A lysine-rich strand lying beside a surface of mixed hydrophobic and acidic residues poses an awkward chemical problem: a binder has to satisfy exposed backbone, cover nonpolar side chains and accommodate charges of both signs. That is the site here, on a Sce7726 family protein from Clostridia, and the binder is a 78-residue minibinder.

Target sequence: MLYDKDIREPLFSFLEETYGKTRIIEEKIMGDSRADVVMVTEDSLYGIEIKSDADTYVRLSGQVKDYNRFFDYNYIAVGTTHAMHIEEHVPDFWGIITVDEVDGKPDFYILRRPKENDGVKCEDKLSLLWRPELQHIVYRNLKHKYENLSKKEVIRRICDQMSYDDIRKEMSTELFERDYNTILDEINSFRAKNNEKPRRRKKISKKSSVTVTPGGRKLKKPNLRVSHVVKTKKSSKKK

Starting binder: SLPVSQADVDEWGSLAAEAALARERGDLDRARRAKDRLSRAIDRALGEDYLLVAYVRYQDPPIRVVFYRGVLDVEIRR

The predicted pose of the binder on its target:
């Protein structure tokens, strides 16, 4: 059974290794819902839903509709046992990440990569930015400040006057440049005053991926152990 | 119940190890040939109706084998 807290940091490390330059945002409010994970790349937003083994499909349909409003690409992360069932309950343009456990650690695999979501709504996506970030975009691209317009009106001006390709790049730029360091520095200054360790995001290095267990044996023969064999309920179309 | 024999599973492990270790050495032709044989062997036993995830122990780290809708992926898990 997946333990959400135990898999998140390893999942983030996996995503960073896979996609390179990224920014991970947890528990992001999106309209009336919340995304488990948002991953920012240089020109795209990825929504990532983490589904536990105990979940039912009842809420998944509504969650899928919400994610499809906000993100250029979407993934669902599930235990491998559920991957074929979940395949039937998300759009075919959604990606699937499977989770297995190997030697006490989560092991992630991209079962399929997502395709671009043609249904993303520009105004919804831009609502994820703060007002000053929207002002940066407008000033750089439209040479206006629109200081007397509401946030919603500024967003509409951006969507009406800029190409979507430019909008997604500008949005990623703002999310990468958002001042998380000042917030982190303030937290760590407070913790230092109280003789506490600095708060820091844990990173997993590729250097640790080649490890020989002390005192362990290498096997004489390769030993394959099947972790999962999952049958689809419905065969693929013949092609 | 898995429609394969222990002899099949043993063959898959040997082919996966050969594919992964040959690629690690840079022997790409040998890696490709072993991977092709493995893909055909799994396809004969399971076909495209299954997702297979398996781990091969030989040397650290383990080797992951995934067969999904006819596509085989073999990777050393670091």
């Amino acid at each position: 059974m997946l333990y959400d807290k135990d898999i998140r940091e390893p999942l983030f490390s996996f995503l960073e290794e896979t996609y390179g330059k990224t920014r991970i945002i947890e528990e992001k409010i999106m309209g009336d819902s919340r995304a488990d994970v948002v991953m920012v790349t240089e020109d795209s937003l990825y929504g990532i839903e983490i589904k536990s083994d105990a979940d039912t499909y009842v809420r998944l349909s509504g969650q899928v509709k919400d994610y499809n409003r906000f993100f250029d690409y979407n993934y669902i992360a599930v235990g491998t046992t559920h991957a074929m069932h979940i395949e039937e309950h998300v759009p075919d343009f959604w990606g699937i990440i499977t989770v297995d456990e190997v030697d006490g650690k989560p092991d992630f695999y991209i079962l399929r990569r997502p395709k671009e979501n043609d249904g993303v709504k520009c105004e919804d996506k831009l609502s994820l930015l703060w007002r000053p970030e929207l002002q940066h975009i407008v000033y750089r691209n439209l040479k206006h400040k629109y200081e007397n317009l509401s946030k919603k009106e500024v967003i509409r001006r951006i969507c009406d006057q800029m190409s979507y390709d430019d909008i997604r790049k500008e949005m990623s730029t703002e999310l990468f440049e958002r001042d998380y360091n000042t917030i982190l520095d303030e937290i760590n200054s407070f913790r230092a005053k109280n003789n506490e360790k600095p708060r820091r995001r844990k990173k997993i290095s590729k250097k640790s991926s080649v490890t020989v267990t002390p005192g362990g044996r290498k096997l004489k023969k390769p030993n394959l152990r099947v972790s999962h064999v999952v049958k689809t309920k419905k065969s693929s179309k013949k092609k | 119940s898995l429609p394969v024999s222990q002899a099949d599973v043993d063959e898959w492990g040997s082919l996966a190890a050969e594919a992964a270790l040959a690629r690690e050495r840079g022997d790409l032709d040998r890696a490709r040939r072993a991977k092709d044989r493995l893909s055909r062997a799994i396809d004969r036993a399971l076909g495209e109706d299954y997702l297979l995830v398996a781990y091969v122990r030989y040397q650290d780290p383990p080797i992951r084998v995934v067969f999904y809708r006819g596509v085989l992926d073999v990777e050393i898990r670091r």

Every structure and effect here comes from a computed prediction of the interface, with nothing measured.

At the start, the binder's first strand pairs with the target backbone between N223 and V230. Its first helix rests against target P222 and L224, while its second and third strands face target D107, Y109 and L111. Binder positions end at 78, so every higher number belongs to the target. Each variant is made from the current lead, the best design up to that point.

L51Y, in the first strand, lowers predicted affinity. The leucine lies against target M84 and L111 while its backbone pairs with V230. Tyrosine keeps all of this and reaches T232, but beyond the other end of the strand, binder Y58 loses its backbone hydrogen bond to L219. The larger ring may disturb the way the strand sits.

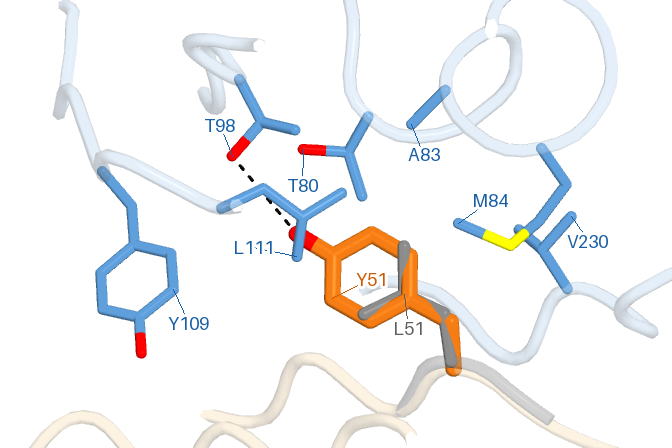
L51Y near target M84, L111 and V230, with the old side chain gray, the new one orange and target residues blue. Throughout, dashed lines are the polar contacts of just the one model drawn; some don't hold up in repeat predictions, and the text doesn't count them.

Bearing V66F in the second strand, the binder is predicted to bind far less strongly. Valine rests against target Y109, whereas the phenylalanine variant has no reliable bound arrangement. I suspect the space suits a short, branched side chain and cannot take a second aromatic ring.

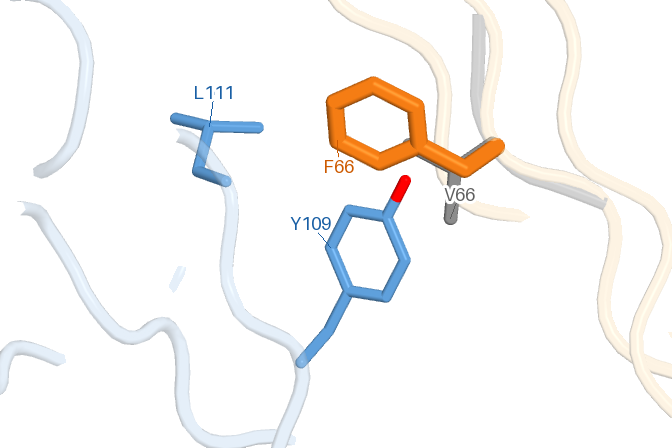
V66F laid onto the earlier design's pose, beside target Y109 and L111.

The variant with A17Y and R69S is a much weaker predicted binder than the current lead. A17 offers a methyl group from the first helix to target P222, and loop residue R69 forms a salt bridge with E87. Tyrosine could crowd the proline, and serine cannot supply the charge. The complex becomes too uncertain to interpret, and either change could be responsible.

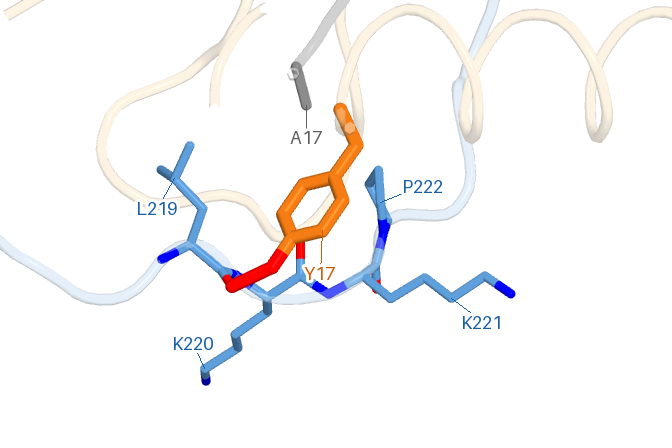
A17Y beside target L219, K220, K221 and P222.

Together, A54R and Y55N sharply reduce computed affinity. Both sit midway along the first strand, where A54 touches target L224, and Y55 covers D100, V102 and S227 while hydrogen bonding to D107. No dependable pose remains. A long cation beside a leucine and the loss of a broad, strand-favoring ring are both plausible costs.

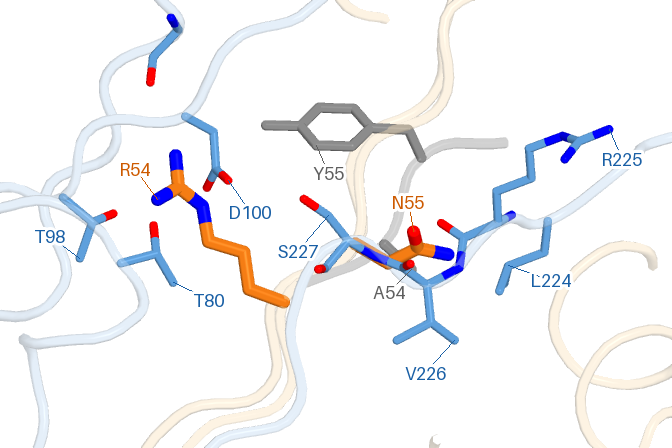
A54R and Y55N laid onto the earlier design's pose, near target D100, D107, L224 and S227.

With V56F, the modelled grip neither tightens nor loosens appreciably. This first-strand valine touches target P222 and L224, and phenylalanine keeps only L224. Binder R57 gains contact with N223, but A17 leaves P222, A54 leaves L224, and Y58 loses its backbone bond to L219. The ring seems to be accommodated without net benefit, so the starting design remains the current lead.

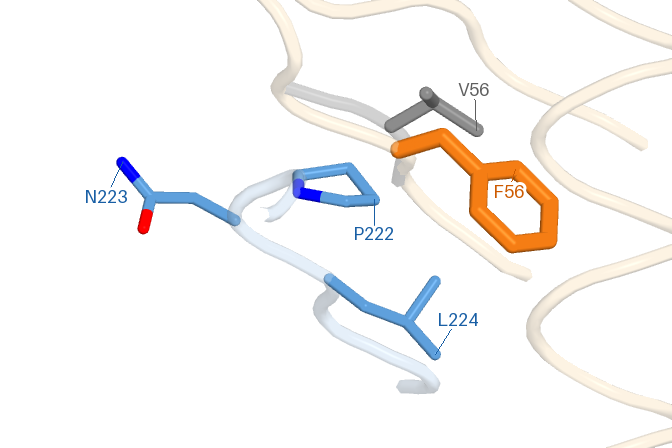
V56F beside target P222, N223 and L224.

Y50I, in the loop entering the first strand, raises predicted affinity. Tyrosine lies against target V229 and K231, while isoleucine touches only K231. Binder L52 now takes up V229, L51 reaches T80, and D10 forms a salt bridge with K221, although D49 loses its backbone bond to T232. The smaller side chain may let its neighbors settle more favorably. Y50I is carried forward.

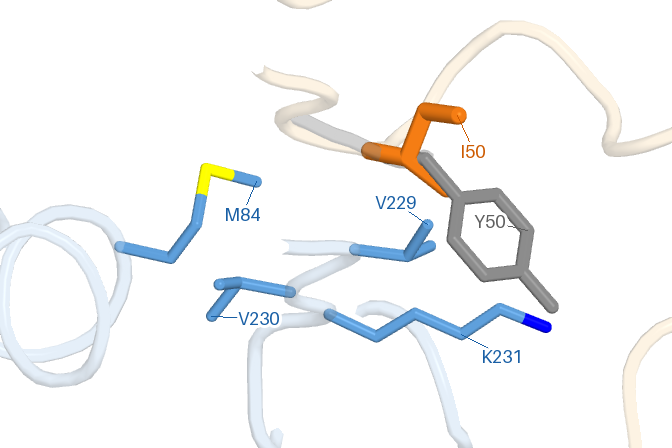
Y50I near target M84, V229, V230 and K231.

Carrying D49T, L51I, D60Y and R69L, the binder is expected to bind far less strongly. Loop residues D49 and D60 are peripheral, one touching target S235 and the other grazing T213. L51, however, meets T80, M84 and L111, and R69 lies against M84 while pairing with E87. Reshaping the leucine and removing that charge are the likelier liabilities, but there is no trustworthy pose, and the four changes cannot be separated.

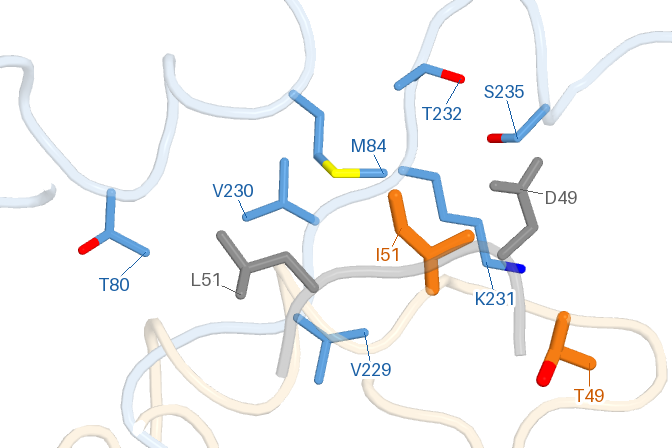
L51I and D49T laid onto the earlier design's pose, near target T80, M84, V230 and S235.

The variant with Y55M and Y68F is a stronger predicted binder than the current lead. Methionine keeps the backbone bond to target R225 but gives up the tyrosine's contacts with V102, D107 and S227. In the second strand, F68 still touches E87 and L111, losing M84 and the hydrogen bond to E87. Binder V53 gains contact with H228, but the contacts mostly show losses and do not explain the improvement. Both changes are kept.

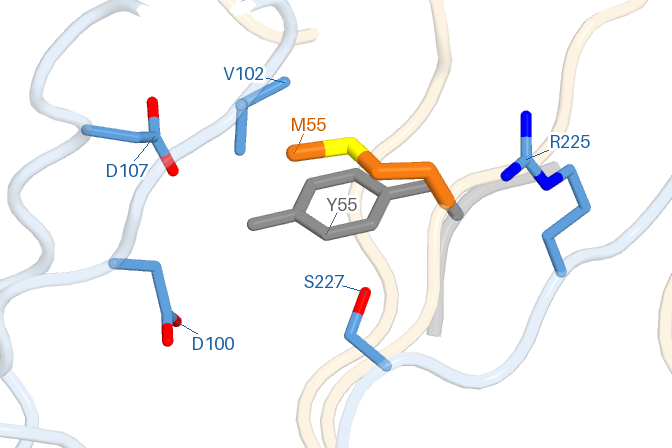
Y55M near target V102, D107, R225 and S227.

E75N, in the third strand, greatly reduces computed affinity. Neither glutamate nor asparagine makes a lasting contact with the target, yet the binder shifts position. The effect is presumably indirect, perhaps through the lost charge or asparagine's poor fit to a strand.

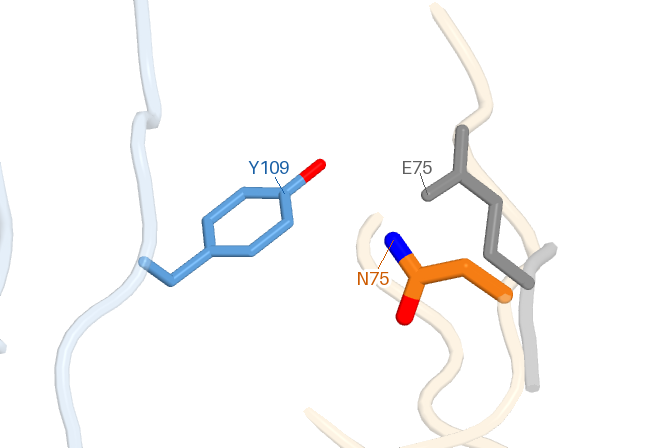
E75N with target Y109.

When V71D accompanies E75N, the predicted grip loosens severely. Neither third-strand position holds the target in the current lead, and the variant cannot be placed with confidence. Since E75N is very damaging alone, this says little about the aspartate.

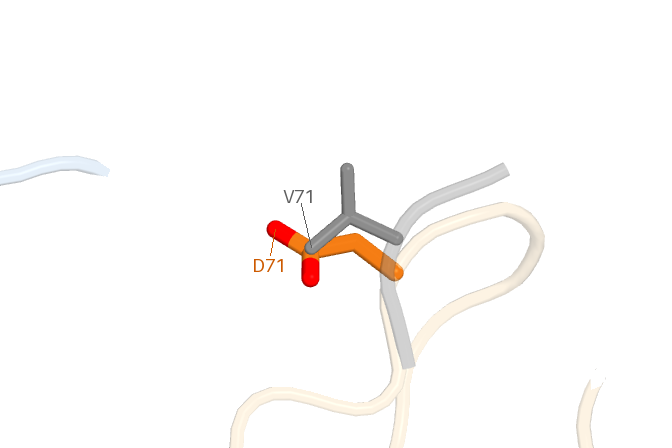
V71D laid onto the earlier design's pose, with no target residue close enough to draw.

S14D with M55Y sends predicted affinity far down. Position 14, in the first helix, only brushes target P222 as either residue. The restored tyrosine covers D100, V102 and S227 and hydrogen bonds to D107, while binder V53 loses its packing against H228 and Y58 leaves K221. Fuller contacts at one position evidently do not guarantee a better interface, and which change is at fault remains unclear.

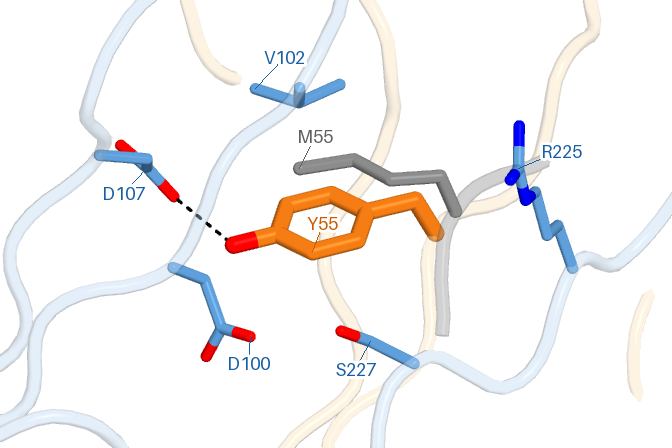
M55Y near target D100, V102, D107 and S227.

Bearing P3H, L21F, P61R and F68Y, the binder is modelled as binding much less strongly. Near the N terminus, histidine loses the proline's contact with target V229. Helix position 21 loses a glancing touch on K218, and loop position 61 stays unengaged. Y68 regains M84 and its hydrogen bond to E87. Binder L2 picks up V229 and K231, but both it and L52 leave V226, and L46 leaves V229. Poorer cover of these valines may contribute.

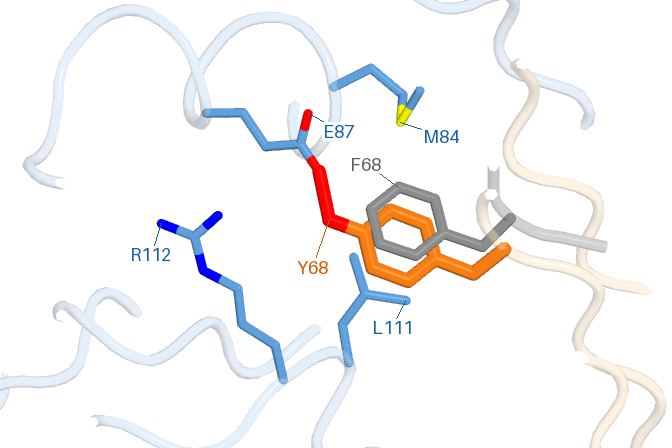
F68Y near target M84, E87, L111 and R112.

The combination of V9K, I50Y, M55R and F68Y gives a far weaker predicted binder than the current lead. Two changes restore starting tyrosines, near target K231 and E87. The others put positive charges where V9 meets L224 and where M55 pairs with R225. No credible pose emerges. Added cations along an already basic strand look unfavorable, though no single change is isolated.

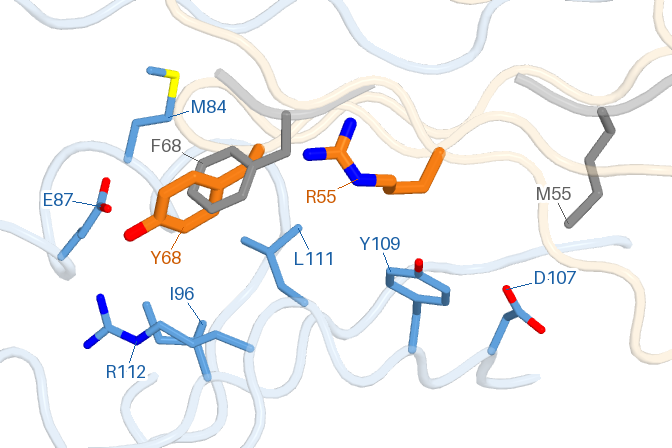
M55R and F68Y laid onto the earlier design's pose, near target M84, E87, D107 and L111.

V4I with V9K is, by computation, a strongly affinity-reducing pair. In the N-terminal loop, isoleucine makes fuller contact with target V226 than valine does, but binder L2 and L52 lose that residue. In the first helix, K9 exchanges packing against L224 for a backbone hydrogen bond, and V56 also leaves L224. The new contacts apparently cannot make up for disturbing this hydrophobic cluster.

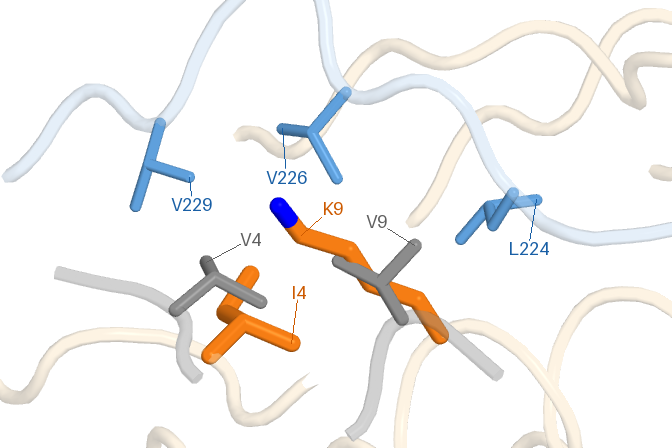
V9K and V4I beside target L224, V226 and V229.

With S14D, M55Y, P62L and V71D, the modelled grip tightens. At the start of the second strand, leucine reaches target V102, where proline makes no steady contact. Y55 also meets V102 and hydrogen bonds to D107, and binder R64 recovers its bond to the F108 backbone. D14 still only grazes P222, and D71 stays off the target. Because S14D and M55Y fare badly as a pair, the rescue comes from P62L, V71D or both; the new packing makes leucine the easier explanation. All four changes enter the current lead.

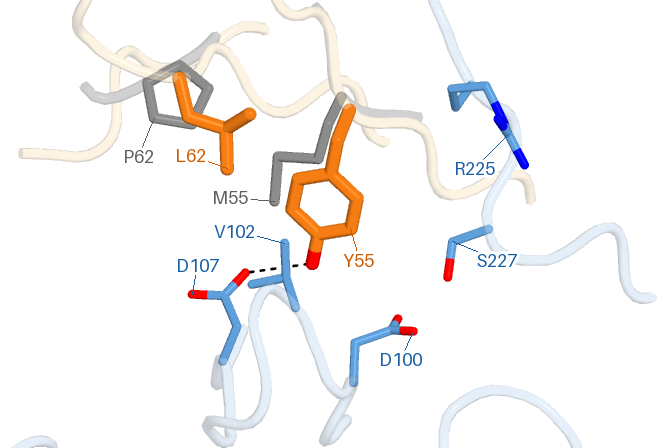
M55Y and P62L near target D100, V102, D107 and S227.

L52Y with F68A brings a steep fall in predicted affinity. In the first strand, tyrosine keeps target V226 but trades V229 for H228. Alanine scarcely reaches L111, whereas phenylalanine covers both it and M84. The binder shifts, with L2 and L46 leaving V229 and A17 leaving P222. Hydrophobic packing suffers at both changed positions, so either could account for the loss.

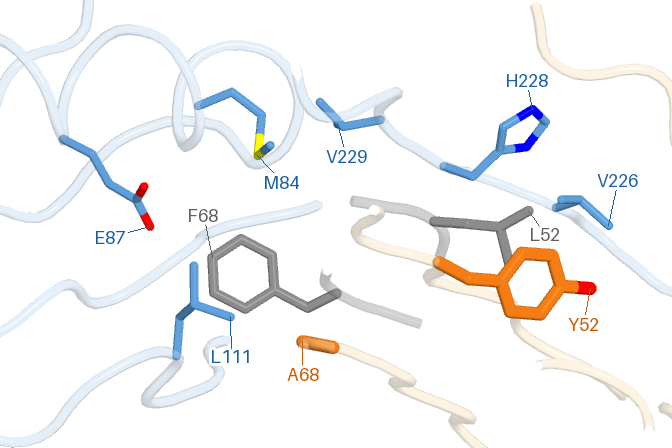
L52Y and F68A near target M84, L111, V226, H228 and V229.

With the V56A substitution, the binder is predicted to bind less strongly. Alanine retains target L224 but loses P222, and new hydrogen bonds from binder D49 to T232 do not compensate. Phenylalanine also loses P222, without a clear penalty in the starting design, so reduced nonpolar bulk or weaker strand preference is a better guess than that one missing contact.

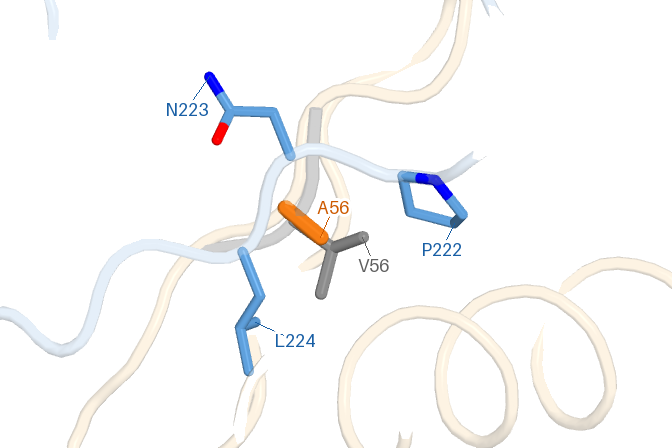
V56A beside target P222, N223 and L224.

The Y58I variant is a far weaker predicted binder than the current lead. From the loop after the first strand, tyrosine spreads across target L219, K220, K221 and P222, with a backbone bond to L219. Isoleucine retains only P222. A flat ring probably suits this stretch of proline and long side chains in a way that a compact, branched group cannot.

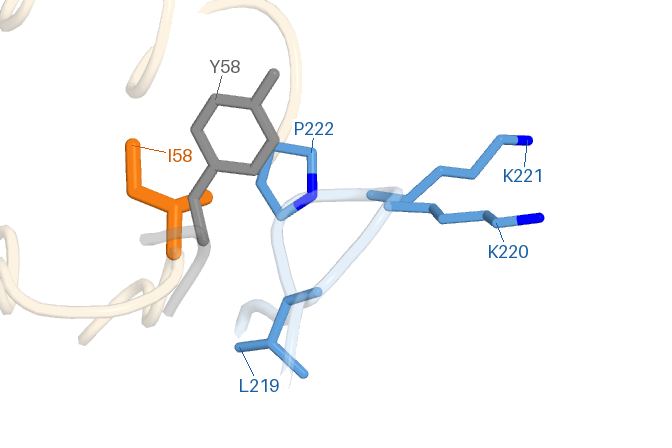
Y58I beside target L219, K220, K221 and P222.

The best design overall carries S14D, Y50I, P62L, Y68F and V71D, with position 55 back at its original tyrosine. It is predicted to bind far better than the start, through a confidently modelled interface.

Final binder: SLPVSQADVDEWGDLAAEAALARERGDLDRARRAKDRLSRAIDRALGEDILLVAYVRYQDPLIRVVFFRGDLDVEIRR

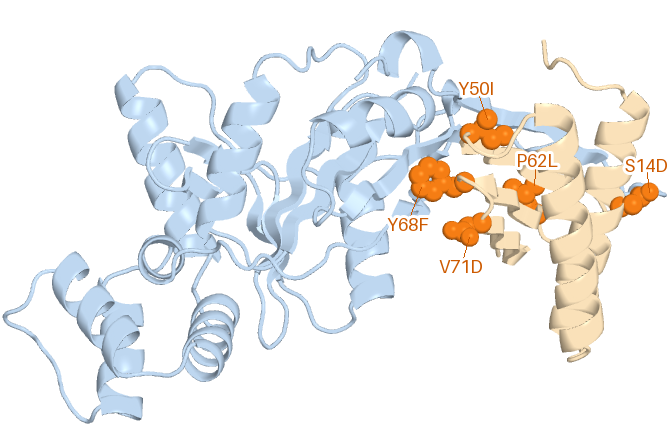
The final complex, with the target pale blue, the binder pale orange and side chains that differ from the start as orange spheres.

What the predictions favor is a binder strand, positions 51 to 57, paired with the target backbone from N223 to V230 and surrounded by well-sized nonpolar side chains. Binder V9, A54 and V56 cover target L224, while L2 and L52 cover V226 and V229. Isoleucine is preferred to tyrosine at 50, leucine to tyrosine at 51, and tyrosine to isoleucine at 58. Position 56 tolerates more bulk better than less.

On the adjoining surface, the favored design places a small branched residue at 66 against target Y109, an aromatic ring at 68 over M84 and L111, and Y55 with L62 against V102, although the evidence for those last three comes only from combined changes. Binder R57, R64, R69 and R77 answer the acidic D103, D107 and E87, and binder D10 pairs with K221; these salt bridges look worth keeping, though none is tested alone. The predictions argue against a large ring at 66 and, less directly, against bulk at 17 or positive charge beside target L224. They also warn against treating a position such as E75 as free simply because it makes no steady contact with the target.